# Nanobody changes against a GIY-YIG domain-containing protein

The nanobody covered a surface of the target, a GIY-YIG domain-containing protein, made up of one face of a helix, neighbouring strands and nearby loops. A structure prediction model supplied every structure and binding outcome here, and none was measured.

Target sequence: MKGSYVLIIEMDREMEIEVGRLGPIIFKKGYYLYVGSAMNGLEARISRHLSKDKKMRWHVDYILGIGKIVDIYIKPHERVECLIAEKLSRIFDSIPKFGSSDCKCRSHLFYSRNLKQAKDTLSSLGLMRGMFLNR

Starting nanobody: QVQLVESGGGLVQPGGRLRLSCAASGFTGIIAFMQWYRQSPGTERELVAAILVAVGITDYGDSVKGRFTISRDNAKTTVYLEMNSLKPEDTATYYCSAIDERGQYWGRGTQVTVSS

Here is the predicted structure of the unmutated complex.
Amino acid sequence: MKGSYVLIIEMDREMEIEVGRLGPIIFKKGYYLYVGSAMNGLEARISRHLSKDKKMRWHVDYILGIGKIVDIYIKPHERVECLIAEKLSRIFDSIPKFGSSDCKCRSHLFYSRNLKQAKDTLSSLGLMRGMFLNR
Amino acid sequence: QVQLVESGGGLVQPGGRLRLSCAASGFTGIIAFMQWYRQSPGTERELVAAILVAVGITDYGDSVKGRFTISRDNAKTTVYLEMNSLKPEDTATYYCSAIDERGQYWGRGTQVTVSS
């Protein structure tokens, strides 16, 4: 199946890490919303994000090394990651240039202090909750 | 004409077990996720178990982890919820849900009542 998705990633404490060529980034305690698309296999892409045994390839891999996915939202079939990112940028602070080297969006990673607000926002954009993960 | 049909609900004593089934029919494409939700009166519907169907990755809500198991048949058109060590708090209407490339679908629900 193809489509777009959002990972909600929980940080249980503030940490600074090197994110590839972006350099050092301070990730605050709270929730990060990462927007992506998988037009060649949504299921395989999600499975890779859930795996701990992978080579660092994308910016998101670095935050997934220190945070935990707590929710996965999807938009089946549609390539709308940049539209989602644009709408999220009106509501949430972003990490500049994160995950957006191949598109004109300023960022694909957003920050929320409030999990309920993050979930409600994604539902209001028409995304479906696919699964969640226990901490 | 997508259809989800739940079965296996009923009345059971605390500590008991039940197996719910959800049969999916009418899908023309691959089902990506199958899910079990539940809802008690006066509460919001909660997701209690999910499976990423093609790869078999599963997860559970905190309140049911270790007691409930979601699984699928070899044809990947039926999912099950094995419920063990049932508690009065598990009393709810249980809904099957599926997500394919067109969207999300819901069954009508099956009642589970855990009472002494």

Numbering ran sequentially along each chain, without an antibody scheme. All changes were in the binder, and each mutant was built on and compared with the reference, the best design so far.

## CDR1 and CDR2 along the helix and strands

The change p.Ala32Leu enlarged a CDR1 alanine that rested against target Met1 and Glu43. Predicted binding went down. Leucine added target Leu42 and Ile74, but binder Gln104 lost target Met128, suggesting that in this background the extra bulk shifted the fit elsewhere.

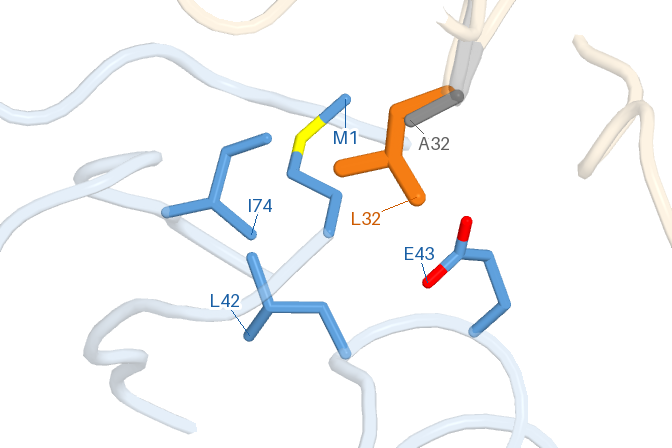
Binder p.Ala32Leu beside target Met1, Leu42, Glu43 and Ile74, with the old side chain gray, the new one orange and target residues blue. These views use one predicted model apiece and draw its polar contacts as dashes; a bond that most other predictions lack is treated as absent in the text.

In p.Asp59Tyr/p.Glu101Gln, the aspartate had touched target Phe132 and hydrogen-bonded to the Leu133 and Asn134 backbone, while the glutamate had met target Met1. Introducing the pair greatly decreased predicted affinity. No reliable pose emerged, possibly because tyrosine could not replace the compact carboxylate's bonds.

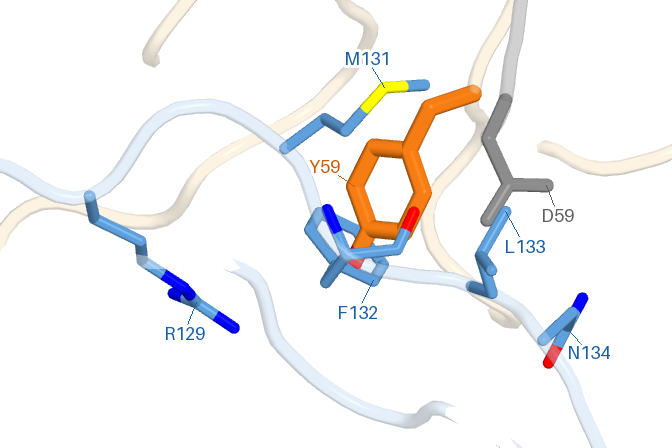
Binder p.Asp59Tyr, overlaid on the reference pose, with target Arg129 and Met131 to Asn134.

The mutant p.Ala32Pro/p.Val55Asn/p.Ile99Leu replaced residues lying, respectively, on target Met1 and Glu43, on Ser47, and on Ile74 and Met128. Modelled binding was severely impaired. The binder could not be placed with confidence; proline may have distorted CDR1, but no change was isolated.

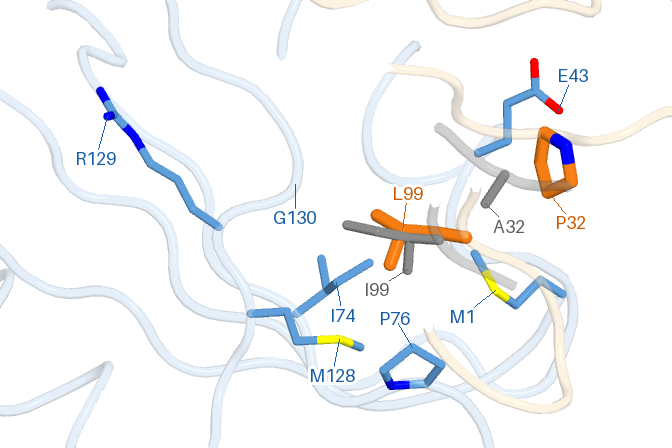
Binder p.Ile99Leu and p.Ala32Pro among target residues including Met1, Glu43, Ile74 and Met128.

## CDR3 and CDR1 near the target's N-terminus

The change p.Asp100Gly removed a CDR3 side chain that only grazed target Met1 and Pro76. The mutant was predicted to grip more firmly and became the reference. Glycine made the same marginal contacts, and binder Ala32 lost target Glu43, so contacts did not explain the gain. Backbone freedom or removal of the charge may have helped.

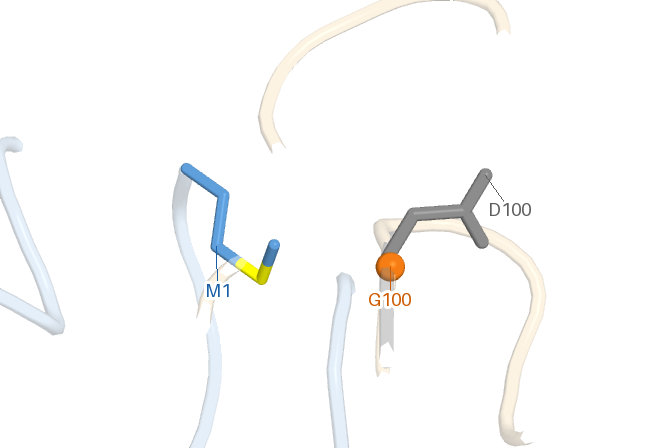
Binder p.Asp100Gly beside target Met1.

Next, p.Ala32Leu/p.Phe33Trp/p.Gly100Asp altered the alanine on target Met1, the phenylalanine on target Ile46, Ile74, Gly130 and Met131, and the new glycine. The combination was notable for sharply impairing computed binding. It gave no dependable pose. Tryptophan may have overfilled the site, although both other substitutions had already been disfavored in the starting background.

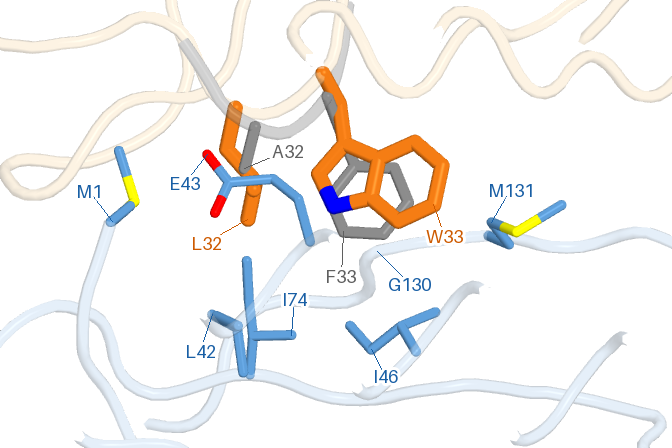
Binder p.Phe33Trp and p.Ala32Leu with target residues including Leu42, Ile46, Ile74 and Met131.

The pair p.Ile31Val/p.Gly103Tyr changed residues that brushed target Met1 and Met128, respectively. Predicted binding fell below the reference. Both replacements stayed just as peripheral, leaving the loss unexplained by contacts.

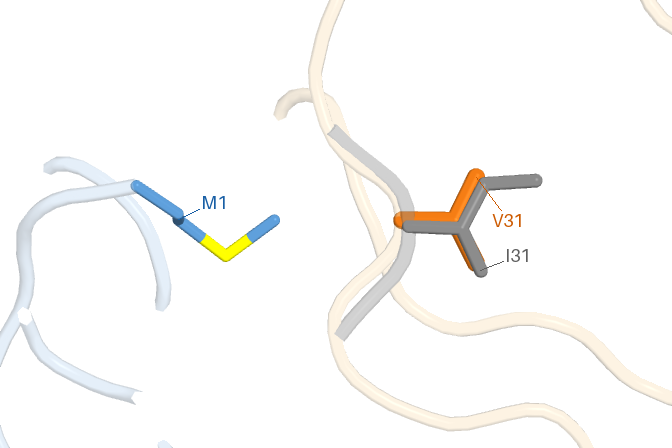
Binder p.Ile31Val beside target Met1.

Before p.Gly29Ser/p.Ala32Leu/p.Gly103Val, binder Gly29 had no steady partner, Ala32 touched target Met1, and Gly103 skimmed target Met128. Introducing the three increased predicted affinity, and all were carried forward.

Binder Ser29 hydrogen-bonded to target His77, which also gained a bond from the binder's Gly100 backbone and packing from its Arg102. Binder Leu32 lay against target Met1, Glu43, Ile46 and Ile74. Elsewhere, binder Leu52 gained target Ser47 and binder Glu101 lost target Met1. Leucine had not reached target Ile46 when tried alone, so the new loop contacts may have seated it differently, though the credit could not be divided.

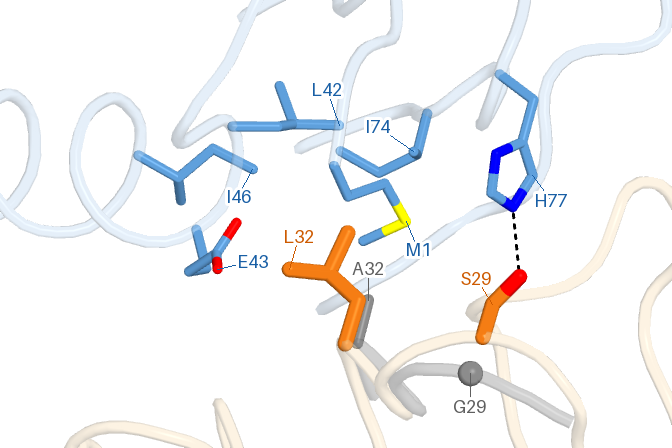
Binder p.Ala32Leu and p.Gly29Ser with target Met1, Leu42, Glu43, Ile46, Ile74 and His77.

## The hydrophobic patch around target Met131 and Ile46

In CDR2, p.Ile51Leu/p.Thr58Asn replaced an isoleucine without a steady contact and a threonine at the fringe of target Met131. The resulting binder was expected to hold more firmly and became the reference. Both new residues only grazed that methionine, but binder Ile57 now packed against it. Binder Leu52 lost target Ser47, and binder Asp59 lost its bond to target Leu133. The benefit was probably indirect, through a resettling of CDR2.

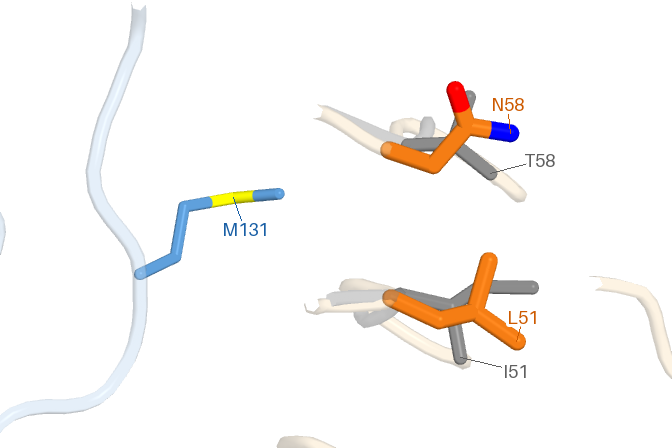
Binder p.Thr58Asn and p.Ile51Leu near target Met131.

The change p.Leu32Ser shortened a side chain that now lay on target Leu42, Glu43, Ile46 and Ile74. It was instructive because it greatly weakened predicted binding on its own. Serine touched target Met1 and hydrogen-bonded to Glu43 but left the three aliphatic residues, and binder Ser29 lost its bond to target His77. Neither the polar bond nor added CDR2 contacts with the helix appeared to repay the lost hydrophobic burial.

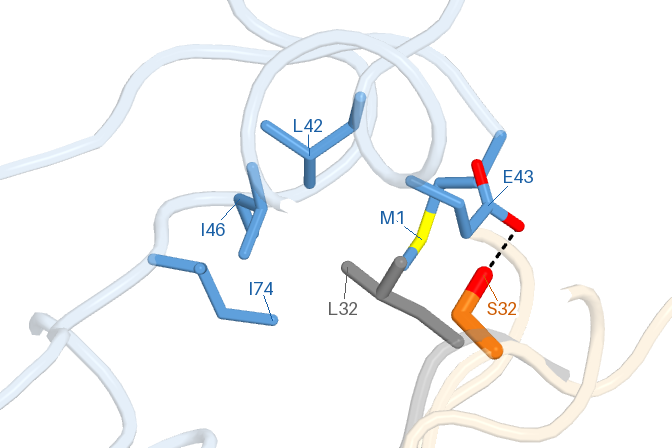
Binder p.Leu32Ser with target Met1, Leu42, Glu43, Ile46 and Ile74.

The mutant p.Ser29Phe/p.Phe33Val/p.Leu51Val replaced the serine bonded to target His77, the ring on target Ile74, Gly130 and Met131, and the leucine near that methionine. Computed binding went down. Binder Phe29 found no steady partner, Val33 kept only target Met131, and Leu32 left target Ile46. Both the missing hydroxyl and the reduced packing could have contributed.

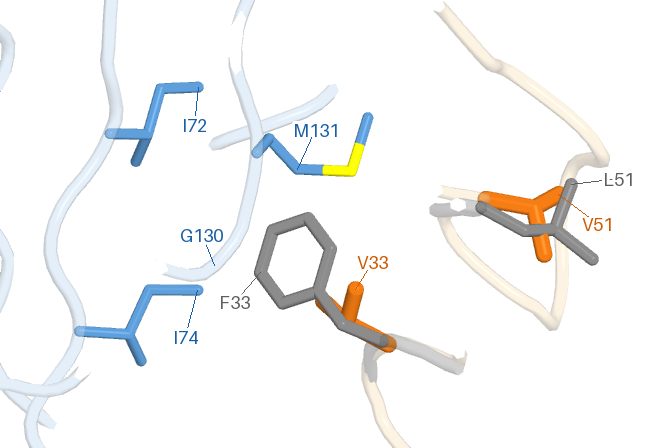
Binder p.Phe33Val and p.Leu51Val with target Ile72, Ile74, Gly130 and Met131.

In p.Ile57Val/p.Arg102Asn, the isoleucine had bridged target Leu50 and Met131, and the arginine had leaned on target His77. Introducing both decreased predicted affinity substantially. Valine scarcely reached either partner. Asparagine still touched the histidine, but the bonds to it from binder Ser29 and Gly100 vanished, suggesting that the shorter side chains loosened two separate patches.

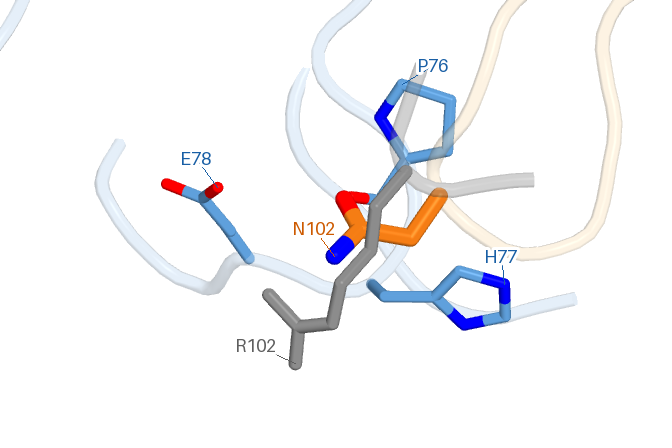
Binder p.Arg102Asn beside target Pro76, His77 and Glu78.

The mutant p.Phe33Trp/p.Ala54Phe/p.Asp59Tyr enlarged the ring on target Ile74, Gly130 and Met131, an alanine on target Glu43, and the aspartate along target Phe132 to Asn134. Modelled binding was heavily impaired. No trustworthy pose remained, as in the earlier mutants carrying binder Trp33 or Tyr59. Crowding was a plausible cause.

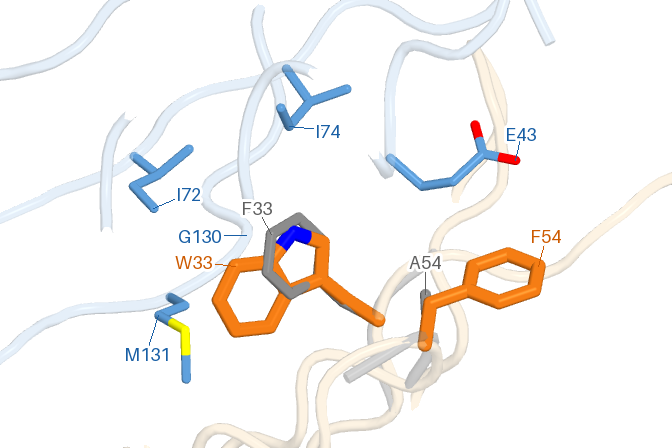
Binder p.Ala54Phe and p.Phe33Trp, overlaid on the reference pose, with target Glu43, Ile72, Ile74, Gly130 and Met131.

## Target His77 and the adjoining strand

Within CDR1, p.Ser29Arg/p.Ile30Leu/p.Leu32Ile changed the serine bonded to target His77, an isoleucine grazing target Met1 and Glu43, and the leucine between the target's helix and Ile74. The predicted grip was much weaker. Binder Arg29 made no steady contact, Ile32 reached target Met1 but missed Ile46, and the binder's Gly100 lost its bond. Isoleucine's earlier branching may have fitted poorly, compounding the lost hydrogen bonds.

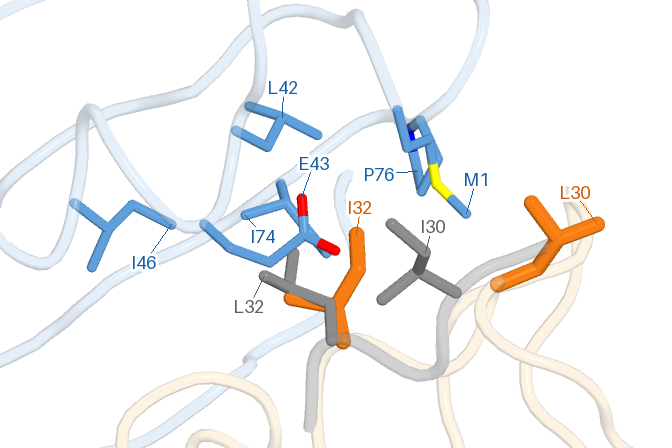
Binder p.Leu32Ile and p.Ile30Leu with target Met1, Leu42, Glu43, Ile46, Ile74 and Pro76.

In CDR3, p.Gly100Asp/p.Glu101Ser replaced the glycine bonded to target His77 and a glutamate loosely near target Pro76, His77 and Met128. The pair merited attention for a large drop in computed binding. Binder Ser101 bonded to the histidine through both backbone and side chain, yet the bonds from positions 29 and 100 disappeared, as did packing of binder Leu32 on target Ile46 and binder Ile57 on target Met131. This fitted the earlier preference for glycine over aspartate.

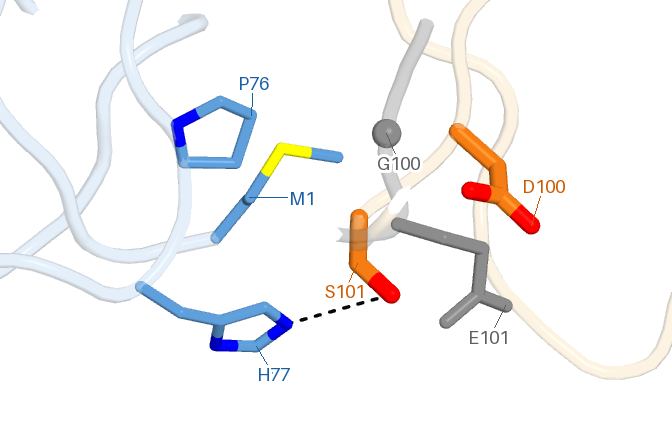
Binder p.Glu101Ser and p.Gly100Asp with target Met1, Pro76 and His77.

The single change p.Phe33His exchanged the ring lying on target Ile74, Gly130 and Met131. Predicted binding fell far below the reference. The complex had no confident arrangement, probably because a smaller, more polar ring suited this nonpolar surface poorly.

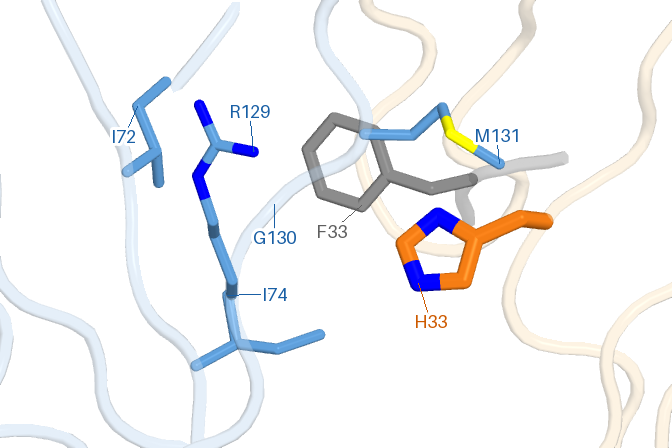
Binder p.Phe33His with target Ile72, Ile74, Arg129, Gly130 and Met131.

The pair p.Ser29Gly/p.Val55Ile changed the serine bonded to target His77 and a valine on target Ser47. Introducing it markedly decreased predicted affinity. Isoleucine kept the valine's contact, but glycine had no steady partner, and the binder's Gly100 bond and its packing from Leu32 to target Ile46 and from Ile57 to target Met131 were lost. The serine may have steadied the wider interface, although it was not changed alone.

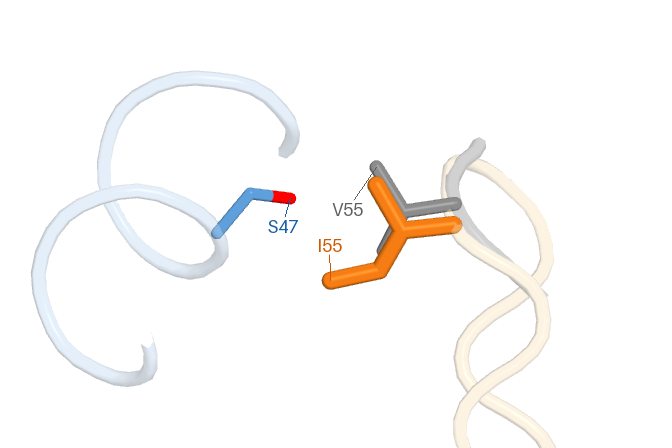
Binder p.Val55Ile beside target Ser47.

## The whole interface

The best design carried p.Gly29Ser/p.Ala32Leu/p.Ile51Leu/p.Thr58Asn/p.Asp100Gly/p.Gly103Val. It was predicted to bind far better than the starting nanobody, with a confidently modelled interface.

Final nanobody: QVQLVESGGGLVQPGGRLRLSCAASGFTSIILFMQWYRQSPGTERELVAALLVAVGINDYGDSVKGRFTISRDNAKTTVYLEMNSLKPEDTATYYCSAIGERVQYWGRGTQVTVSS

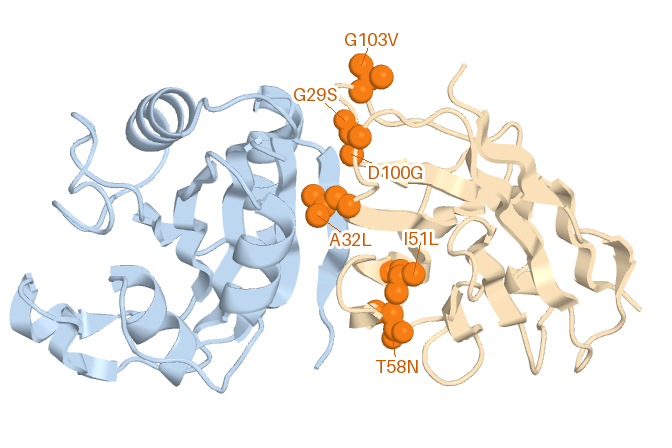
The final complex, with the target pale blue, the binder pale orange and side chains that differ from the start as orange spheres.

The predictions favored a closely fitted hydrophobic centre: binder Leu32 against target Leu42, Ile46 and Ile74, binder Phe33 against target Ile74, Gly130 and Met131, and binder Ile57 spanning target Leu50 and Met131. Leucine at 32 depended on its setting, being favored alongside a small hydroxyl side chain at 29 and glycine at 100, both bonded to target His77.

Along the target's C-terminal stretch, the favored design kept polar side chains for backbone hydrogen bonds, from binder Gln35 (never varied) to target Arg129 and Gly130, and from binder Asp59 to target Asn134.

The clearest things to avoid in the binder were serine at 32, histidine at 33 and aspartate at 100. On the weaker evidence of combined changes, the predictions also disfavored replacing Ser29, resizing Phe33, shortening Ile57 or Arg102, and placing bulky aromatics at 54 or 59.